# Replacements at the Interface Between a Minibinder and a NERD Domain-Containing Protein

The target is a NERD domain-containing protein from Paenibacillaceae.

Target sequence: MDVNEKIVYAWLASKNYFIIDGIDYGQFHSDIDILAVNIKTKEILDCEVKIRTGSTKISGGENKQNGFLHFVNQLNALDRNDKIEDIVGGSHGYHIKKIFITTYSLLGKPINRSKWISKFTQENIEVRFIEDIVQELEQHALSLPLSKNEVVQILRLQSIKNKLK

Starting minibinder sequence: GEKLSEEEEATVKLLGNLFKYAVRKYPSVSDPDDIDFDSSDSSFRDFLKVQMKTLSDSELEALAARSNSPLGRLALEELEKRRARQ

Structure prediction before any mutation:
């Protein structure tokens, strides 16, 4: 699990999701980054984590690094959905959401970002930004349970340091 | 209650399936029915205990009855704690 996935894991764990990572599907062993379940809210989240911190911008095509159609086809793939249904066993009463987690910079300036978010919404995909997730975690760092997750450990230490001021 | 609602039935089935999948991901546990939570990852056990607290008595009873596994034993443990608080 890379650092960006550890951030998303910490965020969802703080919201009482049951999290499965490293799910493989299809004949080419594609991966679901994070599958999360909340029993109380009856939500199932299928999360794809694509973090770009450089100058890379989203395009309309199928490029694996930045293609809108690539991300949509990956999240909405039939064999991916079949795998999720196999794991959850026909999730009656549960709402399955597709979540694309990325950086603000991938979607560009605010006006272009809004247009891309609308395009994802038309494909039944919710967009979330890692910067917002980190901000939320920072605000609640000391209420996070102790864990081996290095992101949680760093955020807790940062909170303790700030209280010494 | 004796009969689960459709939503309660879905929750019981979902938890059973998630447990089986999560256990297969941890190769130190070759048989889900033989998991020793005292020797396994305590964070996974603690997470499951938190989930048990959110379930209805009927859901817990269904898990305990349908599973001779650690999941069923955790459900029974939570039921016993609830009885002790009454």
């Amino acid at each position: 699990m890379d650092v960006n996935e550890k951030i998303v894991y910490a965020w969802l764990a703080s919201k009482n999701y049951f999290i499965i990572d490293g799910i493989d599907y299809g004949q080419f062993h594609s991966d679901i980054d994070i599958l999360a379940v909340n029993i109380k809210t009856k939500e199932i989240l299928d999360c794809e984590v694509k973090i770009r911190t450089g100058s890379t911008k989203i395009s309309g095509g199928e490029n694996k690094q930045n293609g809108f159609l690539h991300f949509v086809n990956q999240l909405n793939a039939l064999d991916r959905n079949d795998k999720i249904e196999d794991i959850v066993g026909g999730s009656h009463g549960y709402h399955i959401k597709k979540i694309f987690i990325t950086t603000y910079s991938l979607l560009g300036k605010p006006i272009n970002r809004s247009k891309w978010i609308s395009k994802f919404t038309q494909e039944n995909i919710e967009v979330r930004f890692i910067e917002d997730i980190v901000q939320e975690l920072e605000q609640h760092a000391l209420s996070l349970p102790l864990s081996k997750n290095e992101v949680v450990q760093i955020l807790r230490l940062q909170s303790i340091k700030n209280k010494l001021k | 209650g004796e009969k689960l609602s459709e939503e309660e039935e879905a929750t019981v089935k979902l938890l059973g399936n998630l447990f089986k999948y999560a256990v297969r991901k941890y190769p130190s546990v070759s048989d889900p029915d033989d998991i020793d939570f005292d020797s396994s990852d305590s964070s996974f056990r603690d997470f499951l205990k938190v989930q048990m607290k959110t379930l209805s008595d009927s859901e817990l009873e269904a898990l305990a009855a349908r599973s001779n596994s650690p999941l069923g034993r955790l459900a029974l443990e939570e039921l016993e704690k609830r009885r002790a608080r009454q």

Every structure and binding effect described here was computed, not measured, and only experiments could confirm them.

## Trial 1: Ala10Val + Leu14Tyr + Leu18Lys

Ala10Val + Leu14Tyr + Leu18Lys — predicted call: far worse. The incumbent, meaning the best design so far, remained the starting design. All three positions lie on the binder's helix 1. There Ala10 had touched the target's His92, Leu14 had packed against Val37, Val88 and Tyr94, and Leu18 had covered Phe18 and Val37. None of the new side chains could be placed reliably in the model. A likely contributor is Lys18, which puts a charge where leucine had met nonpolar residues, but the trial does not separate the three.

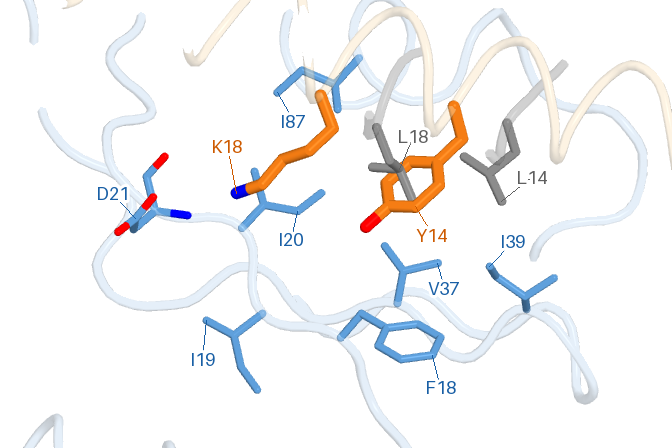
Leu14Tyr and Leu18Lys on the binder, old side chains in gray and new ones in orange, with the target's Phe18, Ile20, Val37 and Ile39 among the residues in blue. The close-ups each come from a single predicted structure, whose polar contacts are dashed; a bond that most other predictions lack is treated as absent in the text.

## Trial 2: Leu18Met

Following Leu18Met, the binder was predicted to bind the target more strongly, and the replacement was carried forward. Leu18, on helix 1, had packed against the target's Phe18 and Val37. Met18 kept both contacts and added Ile20. Methionine is nonpolar like leucine but longer and more flexible, which may be how it reached the extra residue. As the only change, it can be credited with the predicted gain.

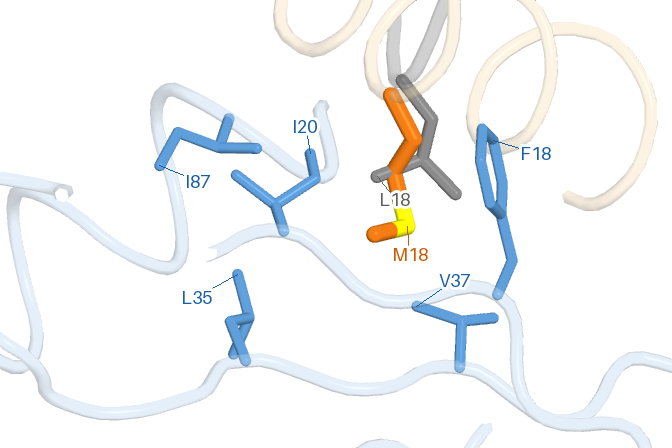
Leu18Met on the binder, near the target's Phe18, Ile20, Leu35 and Val37.

## Trial 3: Leu14Val + Met18Gln + Lys25Phe

Relative to the incumbent, Leu14Val + Met18Gln + Lys25Phe was predicted to make the interaction with the target far weaker, so the incumbent stood. On helix 1, Leu14 had packed against the target's Val37, Val88 and Tyr94, Met18 against Phe18, Ile20 and Val37, and Lys25 had formed a salt bridge with Asp21. The model gave no trustworthy placement for the replacements. Phenylalanine has no charge with which to answer Asp21, a plausible part of the loss, though the three effects cannot be told apart.

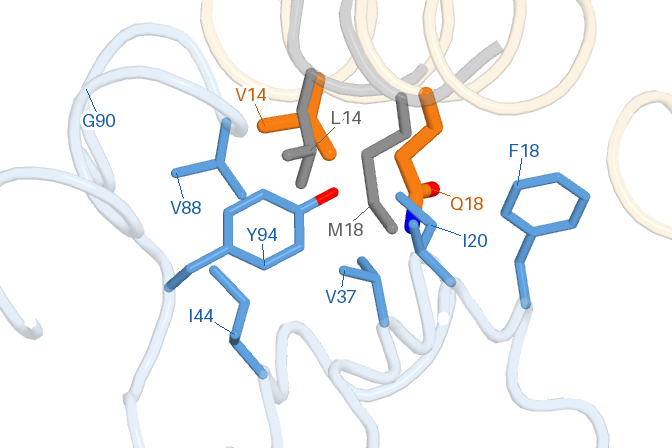
Leu14Val and Met18Gln on the binder, near the target's Phe18, Ile20, Val37, Val88 and Tyr94.

## Trial 4: Leu14Phe

According to the prediction, Leu14Phe made the binder far worse at holding the target, and it was not kept. Leu14 had sat on helix 1 against the target's Val37, Val88 and Tyr94. The position of Phe14 was too uncertain to say which contacts survived. Phenylalanine is also nonpolar, so loss of greasy character is not the explanation; its larger, flat ring may simply fit less well where leucine had been. Here the replacement stood alone, so the predicted loss belongs to it.

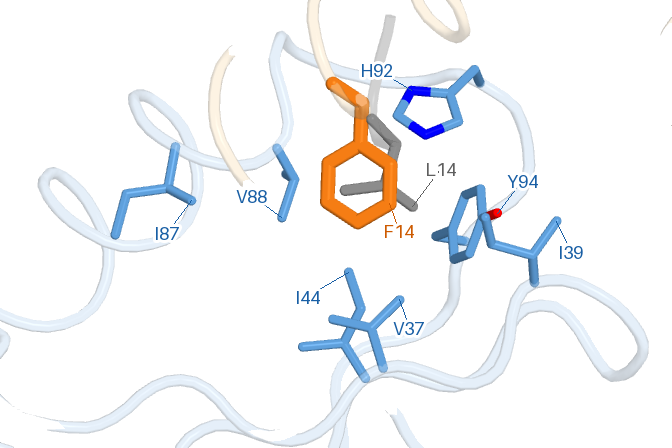
Leu14Phe on the binder, near the target's Val37, Ile44, Val88 and Tyr94.

## Trial 5: Glu6Arg + Thr11Val + Leu14Phe

Glu6Arg + Thr11Val + Leu14Phe — predicted call: far worse. The incumbent was unchanged. On helix 1, Glu6 had made only slight contact with the target's His92, while Thr11 had packed against Ile39 and hydrogen-bonded to Lys42 and Tyr94. Leu14 had its usual nonpolar contacts. No new side chain was placed with confidence. Valine cannot form the side-chain hydrogen bonds that threonine had made, which may have added to the cost of Phe14, already predicted to be harmful alone.

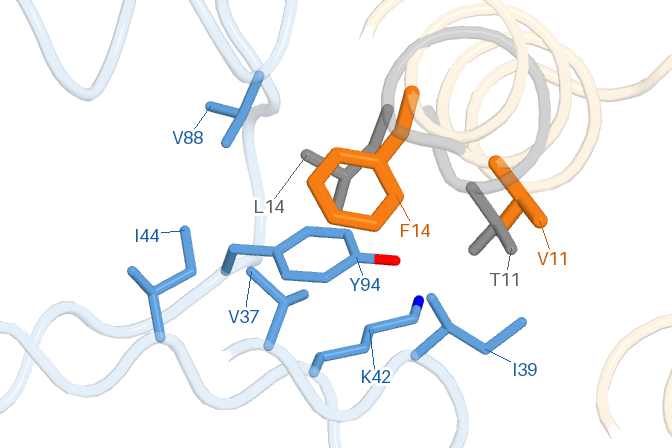
Thr11Val and Leu14Phe on the binder, near the target's Val37, Ile39, Lys42, Val88 and Tyr94.

## Trial 6: Glu6Gln + Leu14Phe + Leu55Phe

Following Glu6Gln + Leu14Phe + Leu55Phe, the binder was predicted to bind the target far more weakly, and the incumbent was retained. Glu6, on helix 1, and Leu55, in a loop, had made only marginal contact with the target's His92 and Ile39 respectively. Leu14 had been the substantial contact, against Val37, Val88 and Tyr94. The model left the new side chains unresolved. Since Leu14Phe alone had given a loss of this size, it may account for much of the result, but the other two were not isolated.

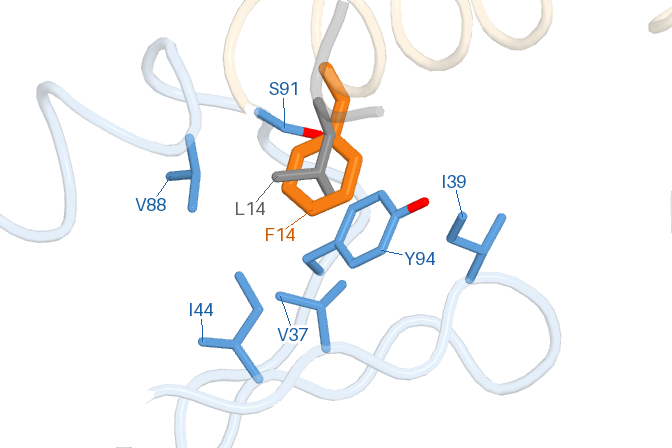
Leu14Phe on the binder, near the target's Val37, Ile39, Val88 and Tyr94.

## Trial 7: Leu14Phe + Phe47Met + Gln51Arg

Relative to the incumbent, Leu14Phe + Phe47Met + Gln51Arg was predicted to make the interaction with the target far weaker; none of it was carried forward. Besides Leu14, this trial touched helix 2, where Phe47 had packed against the target's Asn16, Tyr17 and Phe18, and Gln51 against Ile39. Their replacements had no dependable modelled positions. Phe14 again offers a possible explanation, leaving the merits of Met47 and Arg51 unknown.

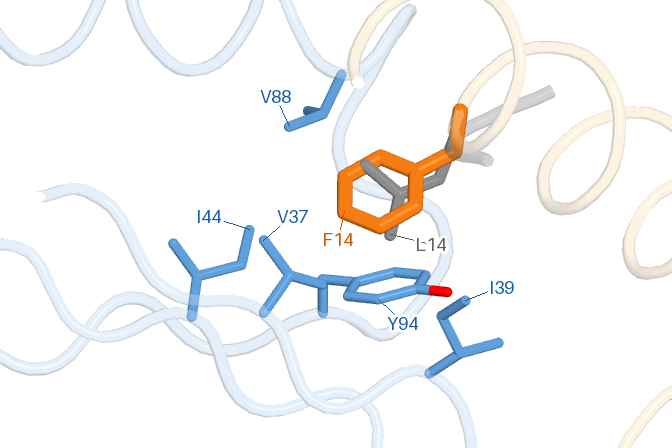
Leu14Phe on the binder, near the target's Val37, Ile39, Ile44, Val88 and Tyr94.

## Trial 8: Glu7Asp + Leu14Trp + Leu15Phe

According to the prediction, Glu7Asp + Leu14Trp + Leu15Phe made the binder worse at holding the target, and the incumbent stood. All three are on helix 1. Trp14 kept leucine's contacts with the target's Val37, Val88 and Tyr94, added Lys42 and Ile44, and hydrogen-bonded to the backbone of Val88. Phe15 still packed against Ile39. Asp7, however, lost Glu7's salt bridge with Lys42, and Thr11 lost its hydrogen bond to Tyr94. Those lost polar contacts may have outweighed the added ones.

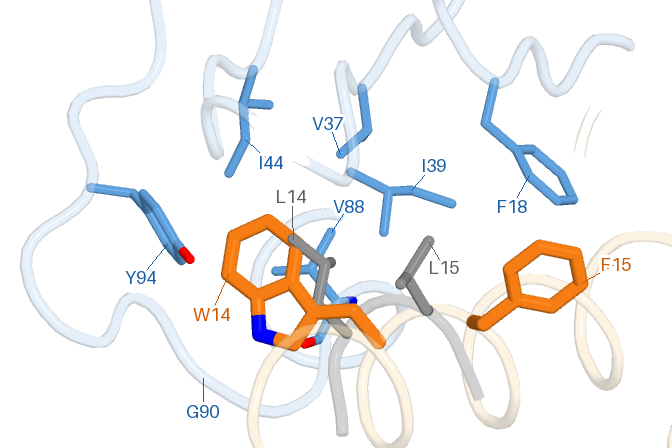
Leu14Trp and Leu15Phe on the binder, near the target's Val37, Ile39, Ile44, Val88 and Tyr94.

## Trial 9: Leu14Pro + Tyr21Ile + Thr54Asp

Leu14Pro + Tyr21Ile + Thr54Asp — predicted call: far worse. The incumbent did not change. On helix 1, Leu14 had packed against the target's Val37, Val88 and Tyr94, and Tyr21 against Ile20, Ile23 and Ile87. Thr54, on helix 2, had only grazed Ile39. The replacements could not be positioned reliably. Proline tends to disrupt helices, so Pro14 is a reasonable suspect, though the grouping prevents a firm assignment.

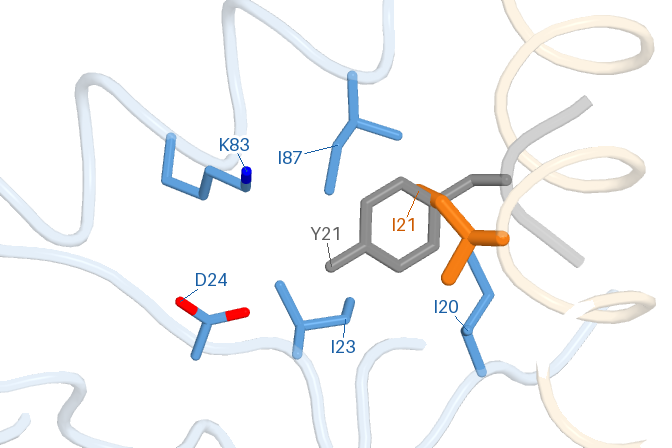
Tyr21Ile on the binder, near the target's Ile20, Ile23, Asp24, Lys83 and Ile87.

## Trial 10: Leu14Ile + Tyr26Val + Phe47Asn

Following Leu14Ile + Tyr26Val + Phe47Asn, the binder was predicted to bind the target more strongly, and all three were carried forward. On helix 1, Ile14 kept the contacts with the target's Val37, Val88 and Tyr94 and added His92. Position 26, in a loop, had no steady target contact before or after. On helix 2, Asn47 gave up Phe47's packing on Asn16 and Tyr17 but kept Phe18, and hydrogen-bonded to the backbone of Tyr17 and Ile19. The binder also shifted, bringing Asn17 against Val88. Asparagine's polar amide suits exposed backbone, a possible reason for the gain, which the three share.

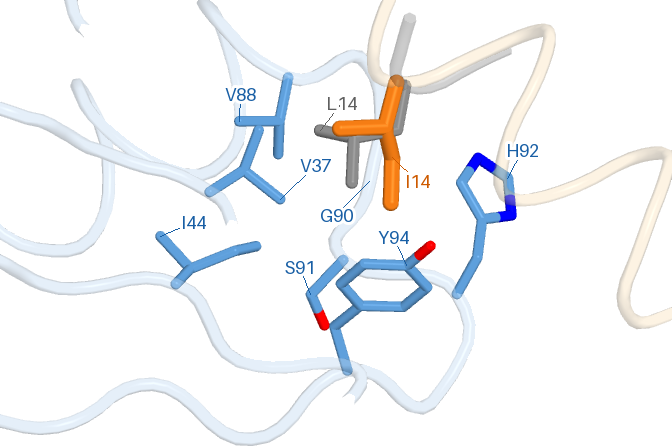
Leu14Ile on the binder, near the target's Val37, Val88, His92 and Tyr94.

## Trial 11: Glu7Asp + Met18Leu + Val50Ile

Relative to the incumbent, Glu7Asp + Met18Leu + Val50Ile was predicted to make the interaction with the target weaker, so Met18 and its neighbors stayed. On helix 1, Asp7 gained a salt bridge with the target's Lys42, which Glu7 had hardly met. Leu18 kept Phe18, Ile20 and Val37 but lost Leu35 and Val88. On helix 2, Ile50 nearly lost Val50's contact with Asn16. Leucine's shorter reach may have contributed, in keeping with the earlier gain from methionine.

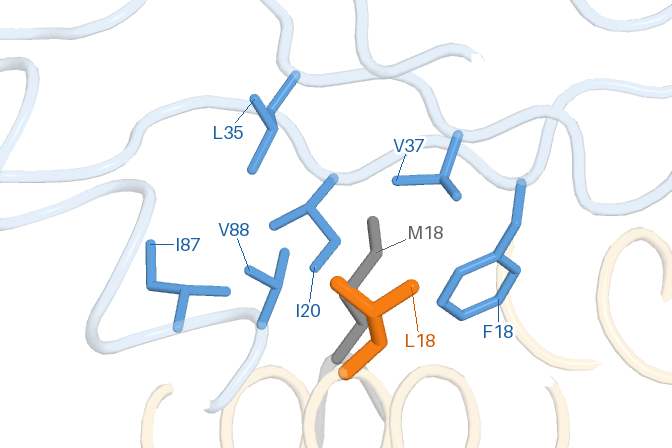
Met18Leu on the binder, near the target's Phe18, Ile20, Leu35, Val37 and Val88.

## Trial 12: Arg24Ala

According to the prediction, Arg24Ala made the binder about equally good at holding the target, and the incumbent was kept. Arg24 is on helix 1 but had no steady contact with the target, and Ala24 had none either. Two contacts elsewhere dropped out, Met18 with the target's Leu35 and Thr54 with Ile39, without a noticeable predicted cost. A side chain that does little at the interface can plausibly be trimmed without much effect.

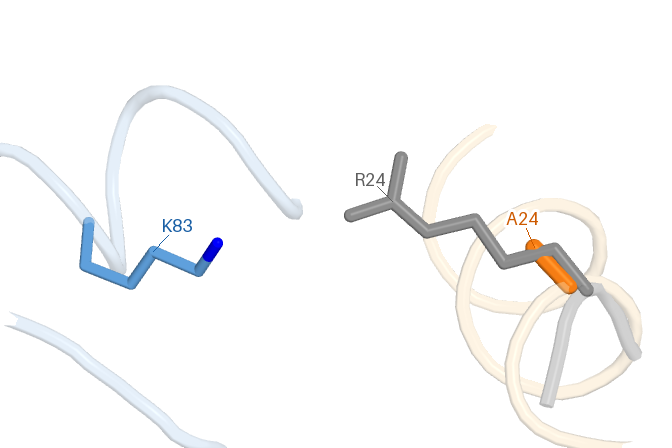
Arg24Ala on the binder, near the target's Lys83.

## Trial 13: Ser43Thr + Leu71Asn + Leu76Ala

Ser43Thr + Leu71Asn + Leu76Ala — predicted call: far worse. The incumbent remained in place. Thr43, on helix 2, packed against the target's Tyr9, which Ser43 had only brushed. Leu71 and Leu76, on helix 4, had no steady target contact before or after replacement. Elsewhere, Asn17 lost its hydrogen bond to the backbone of Val88. The contacts do not fully explain so large a loss; removing two big nonpolar side chains may have weakened the binder's own packing.

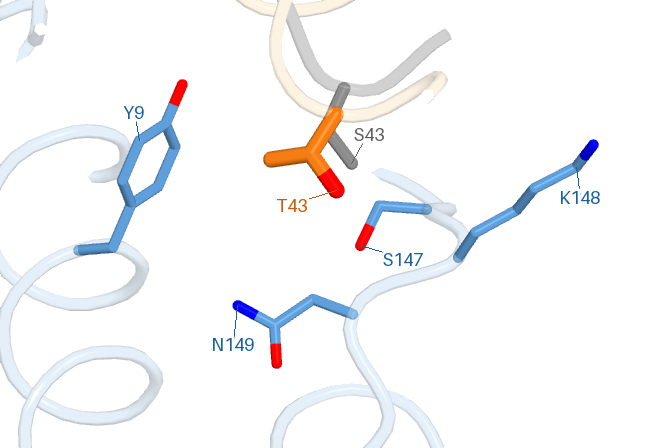
Ser43Thr on the binder, near the target's Tyr9, Ser147, Lys148 and Asn149.

## Trial 14: Leu48Lys

Following Leu48Lys, the binder was predicted to bind the target far more weakly, and leucine was retained. Leu48 had packed against the target's Phe18 from helix 2. Lys48 still touched Phe18 and even hydrogen-bonded to the backbone of Ile19, while nearby contacts were partly exchanged. The added bond did not rescue the prediction. A likely reason is the cost of placing a positive charge beside a nonpolar aromatic residue. This was a single replacement, so the predicted loss is its own.

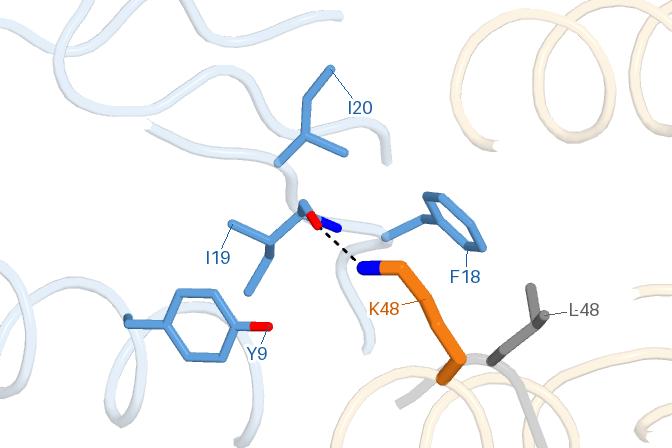
Leu48Lys on the binder, near the target's Tyr9, Phe18, Ile19 and Ile20.

## Trial 15: Glu7Asp + Ala10Gln + Leu48Phe

Relative to the incumbent, Glu7Asp + Ala10Gln + Leu48Phe was predicted to make the interaction with the target far stronger, and all three were carried forward. On helix 1, Asp7 touched the target's Lys42 as faintly as Glu7 had. Gln10 kept Ala10's contact with His92, added Tyr94, and hydrogen-bonded to the backbone of Gly90 and His92. On helix 2, Phe48 kept Phe18 and added Ile20. Lys13 also gained a hydrogen bond to the backbone of Gly89. Glutamine's longer, polar side chain probably helped, but the three were not tested apart.

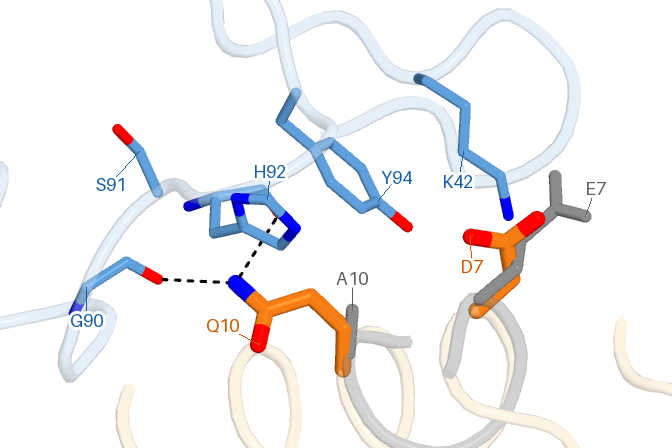
Glu7Asp and Ala10Gln on the binder, near the target's Lys42, Gly90, His92 and Tyr94.

## Trial 16: Glu2Arg + Thr11Asp + Asn47Gln

According to the prediction, Glu2Arg + Thr11Asp + Asn47Gln made the binder far worse at holding the target, and the incumbent stood. Position 2, in a loop, had no steady target contact either way. On helix 1, Asp11 kept Thr11's contacts with the target's Ile39 and Tyr94 and added a salt bridge with Lys42. On helix 2, Gln47 hydrogen-bonded to Tyr9 but lost Asn47's bond to the backbone of Tyr17. Ile14 also lost Val37. Glutamine's extra length may suit this spot less well, though the blame is shared.

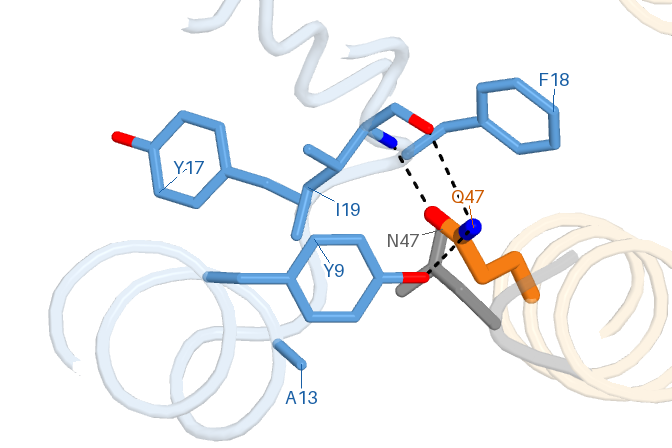
Asn47Gln on the binder, near the target's Tyr9, Tyr17, Phe18 and Ile19.

## Trial 17: Ile14Thr

Ile14Thr — predicted call: far worse. Isoleucine stayed in the incumbent. From helix 1, Ile14 had packed against the target's Val37, Val88 and Tyr94. Thr14 kept only Val88, adding a hydrogen bond to its backbone. Threonine is smaller and more polar, so it probably could not replace the lost nonpolar contact. With nothing else changed, the predicted loss can be assigned to this replacement.

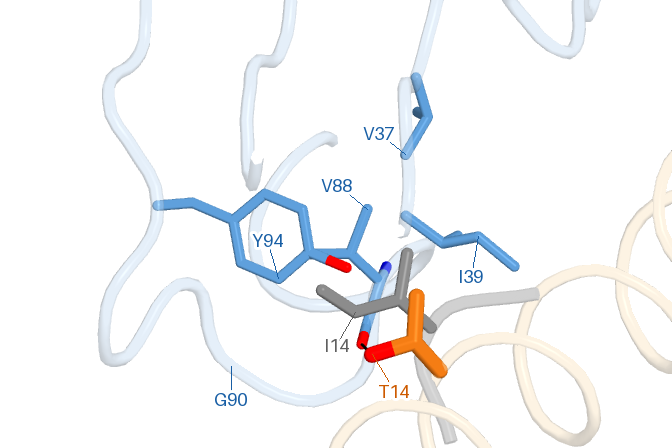
Ile14Thr on the binder, near the target's Val37, Val88 and Tyr94.

## Trial 18: Thr11Asp + Val26Tyr + Asn47Gln

Following Thr11Asp + Val26Tyr + Asn47Gln, the binder was predicted to bind the target more weakly, and the incumbent was kept. Asp11 again added a salt bridge with the target's Lys42. Tyr26, in its loop, gained hydrogen bonds to Asp21 and its backbone, where Val26 had touched nothing steadily. Gln47 again bonded to Tyr9 but lost the backbone of Tyr17, and Ile14 again lost Val37. These losses may have outweighed the new polar contacts, but no single replacement can be blamed.

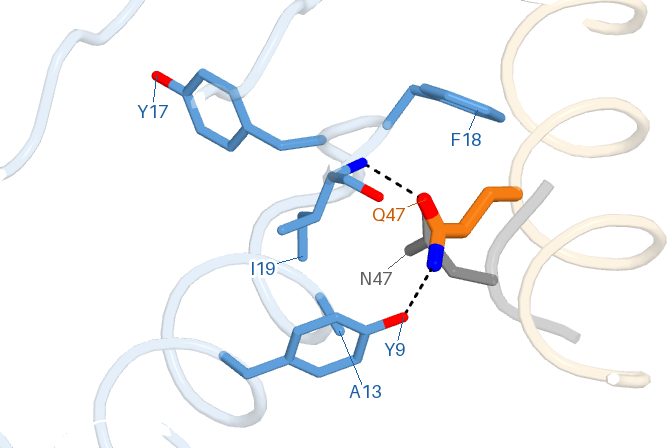
Asn47Gln on the binder, near the target's Tyr9, Tyr17, Phe18 and Ile19.

## The Best Design

The best design was the one reached with Glu7Asp + Ala10Gln + Leu48Phe, which also carried Leu14Ile, Leu18Met, Tyr26Val and Phe47Asn. It was predicted to bind far more strongly than the starting design.

Final minibinder sequence: GEKLSEDEEQTVKILGNMFKYAVRKVPSVSDPDDIDFDSSDSSFRDNFKVQMKTLSDSELEALAARSNSPLGRLALEELEKRRARQ

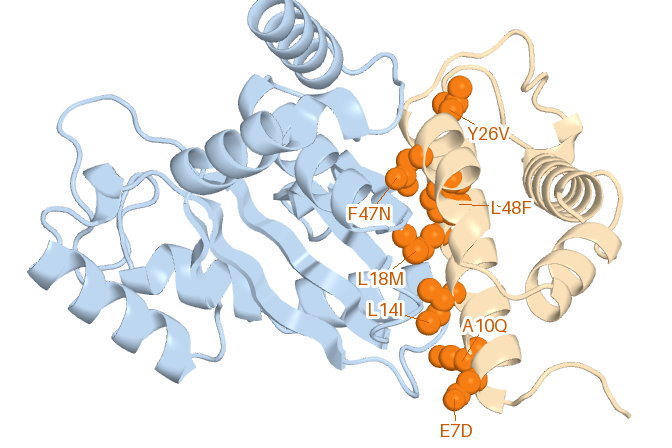
The whole final complex, with the target in pale blue, the binder in pale orange and the side chains that differ from the start shown as orange spheres.

## What This Target Wants From a Binder

The predictions favor a nonpolar core on helix 1, facing the target's Val37, Val88 and Tyr94. Position 14 wants a branched aliphatic side chain, leucine or isoleucine; phenylalanine and threonine each failed there alone, and nothing separates isoleucine from leucine cleanly. Position 18 favors methionine over leucine. On helix 2, position 48 should stay nonpolar: lysine alone was costly, while phenylalanine arrived in a successful group.

Around that core, the predictions favor polar side chains that meet exposed backbone. Gln10 does so at the target's Gly90 and His92, and Asn47 at Tyr17 and Ile19. Both came in with other replacements, so their separate worth is likely but unproven. Glutamine at 47 appeared only in losing groups.

What to avoid is a charge against the nonpolar patch, and the assumption that any new hydrogen bond or salt bridge pays for itself. Asp11 gained a salt bridge in two losing groups, and Asp7 appeared in both losing and winning ones, so neither is settled. Position 24 tolerates alanine, but the helix 4 leucines are best left alone until tested singly.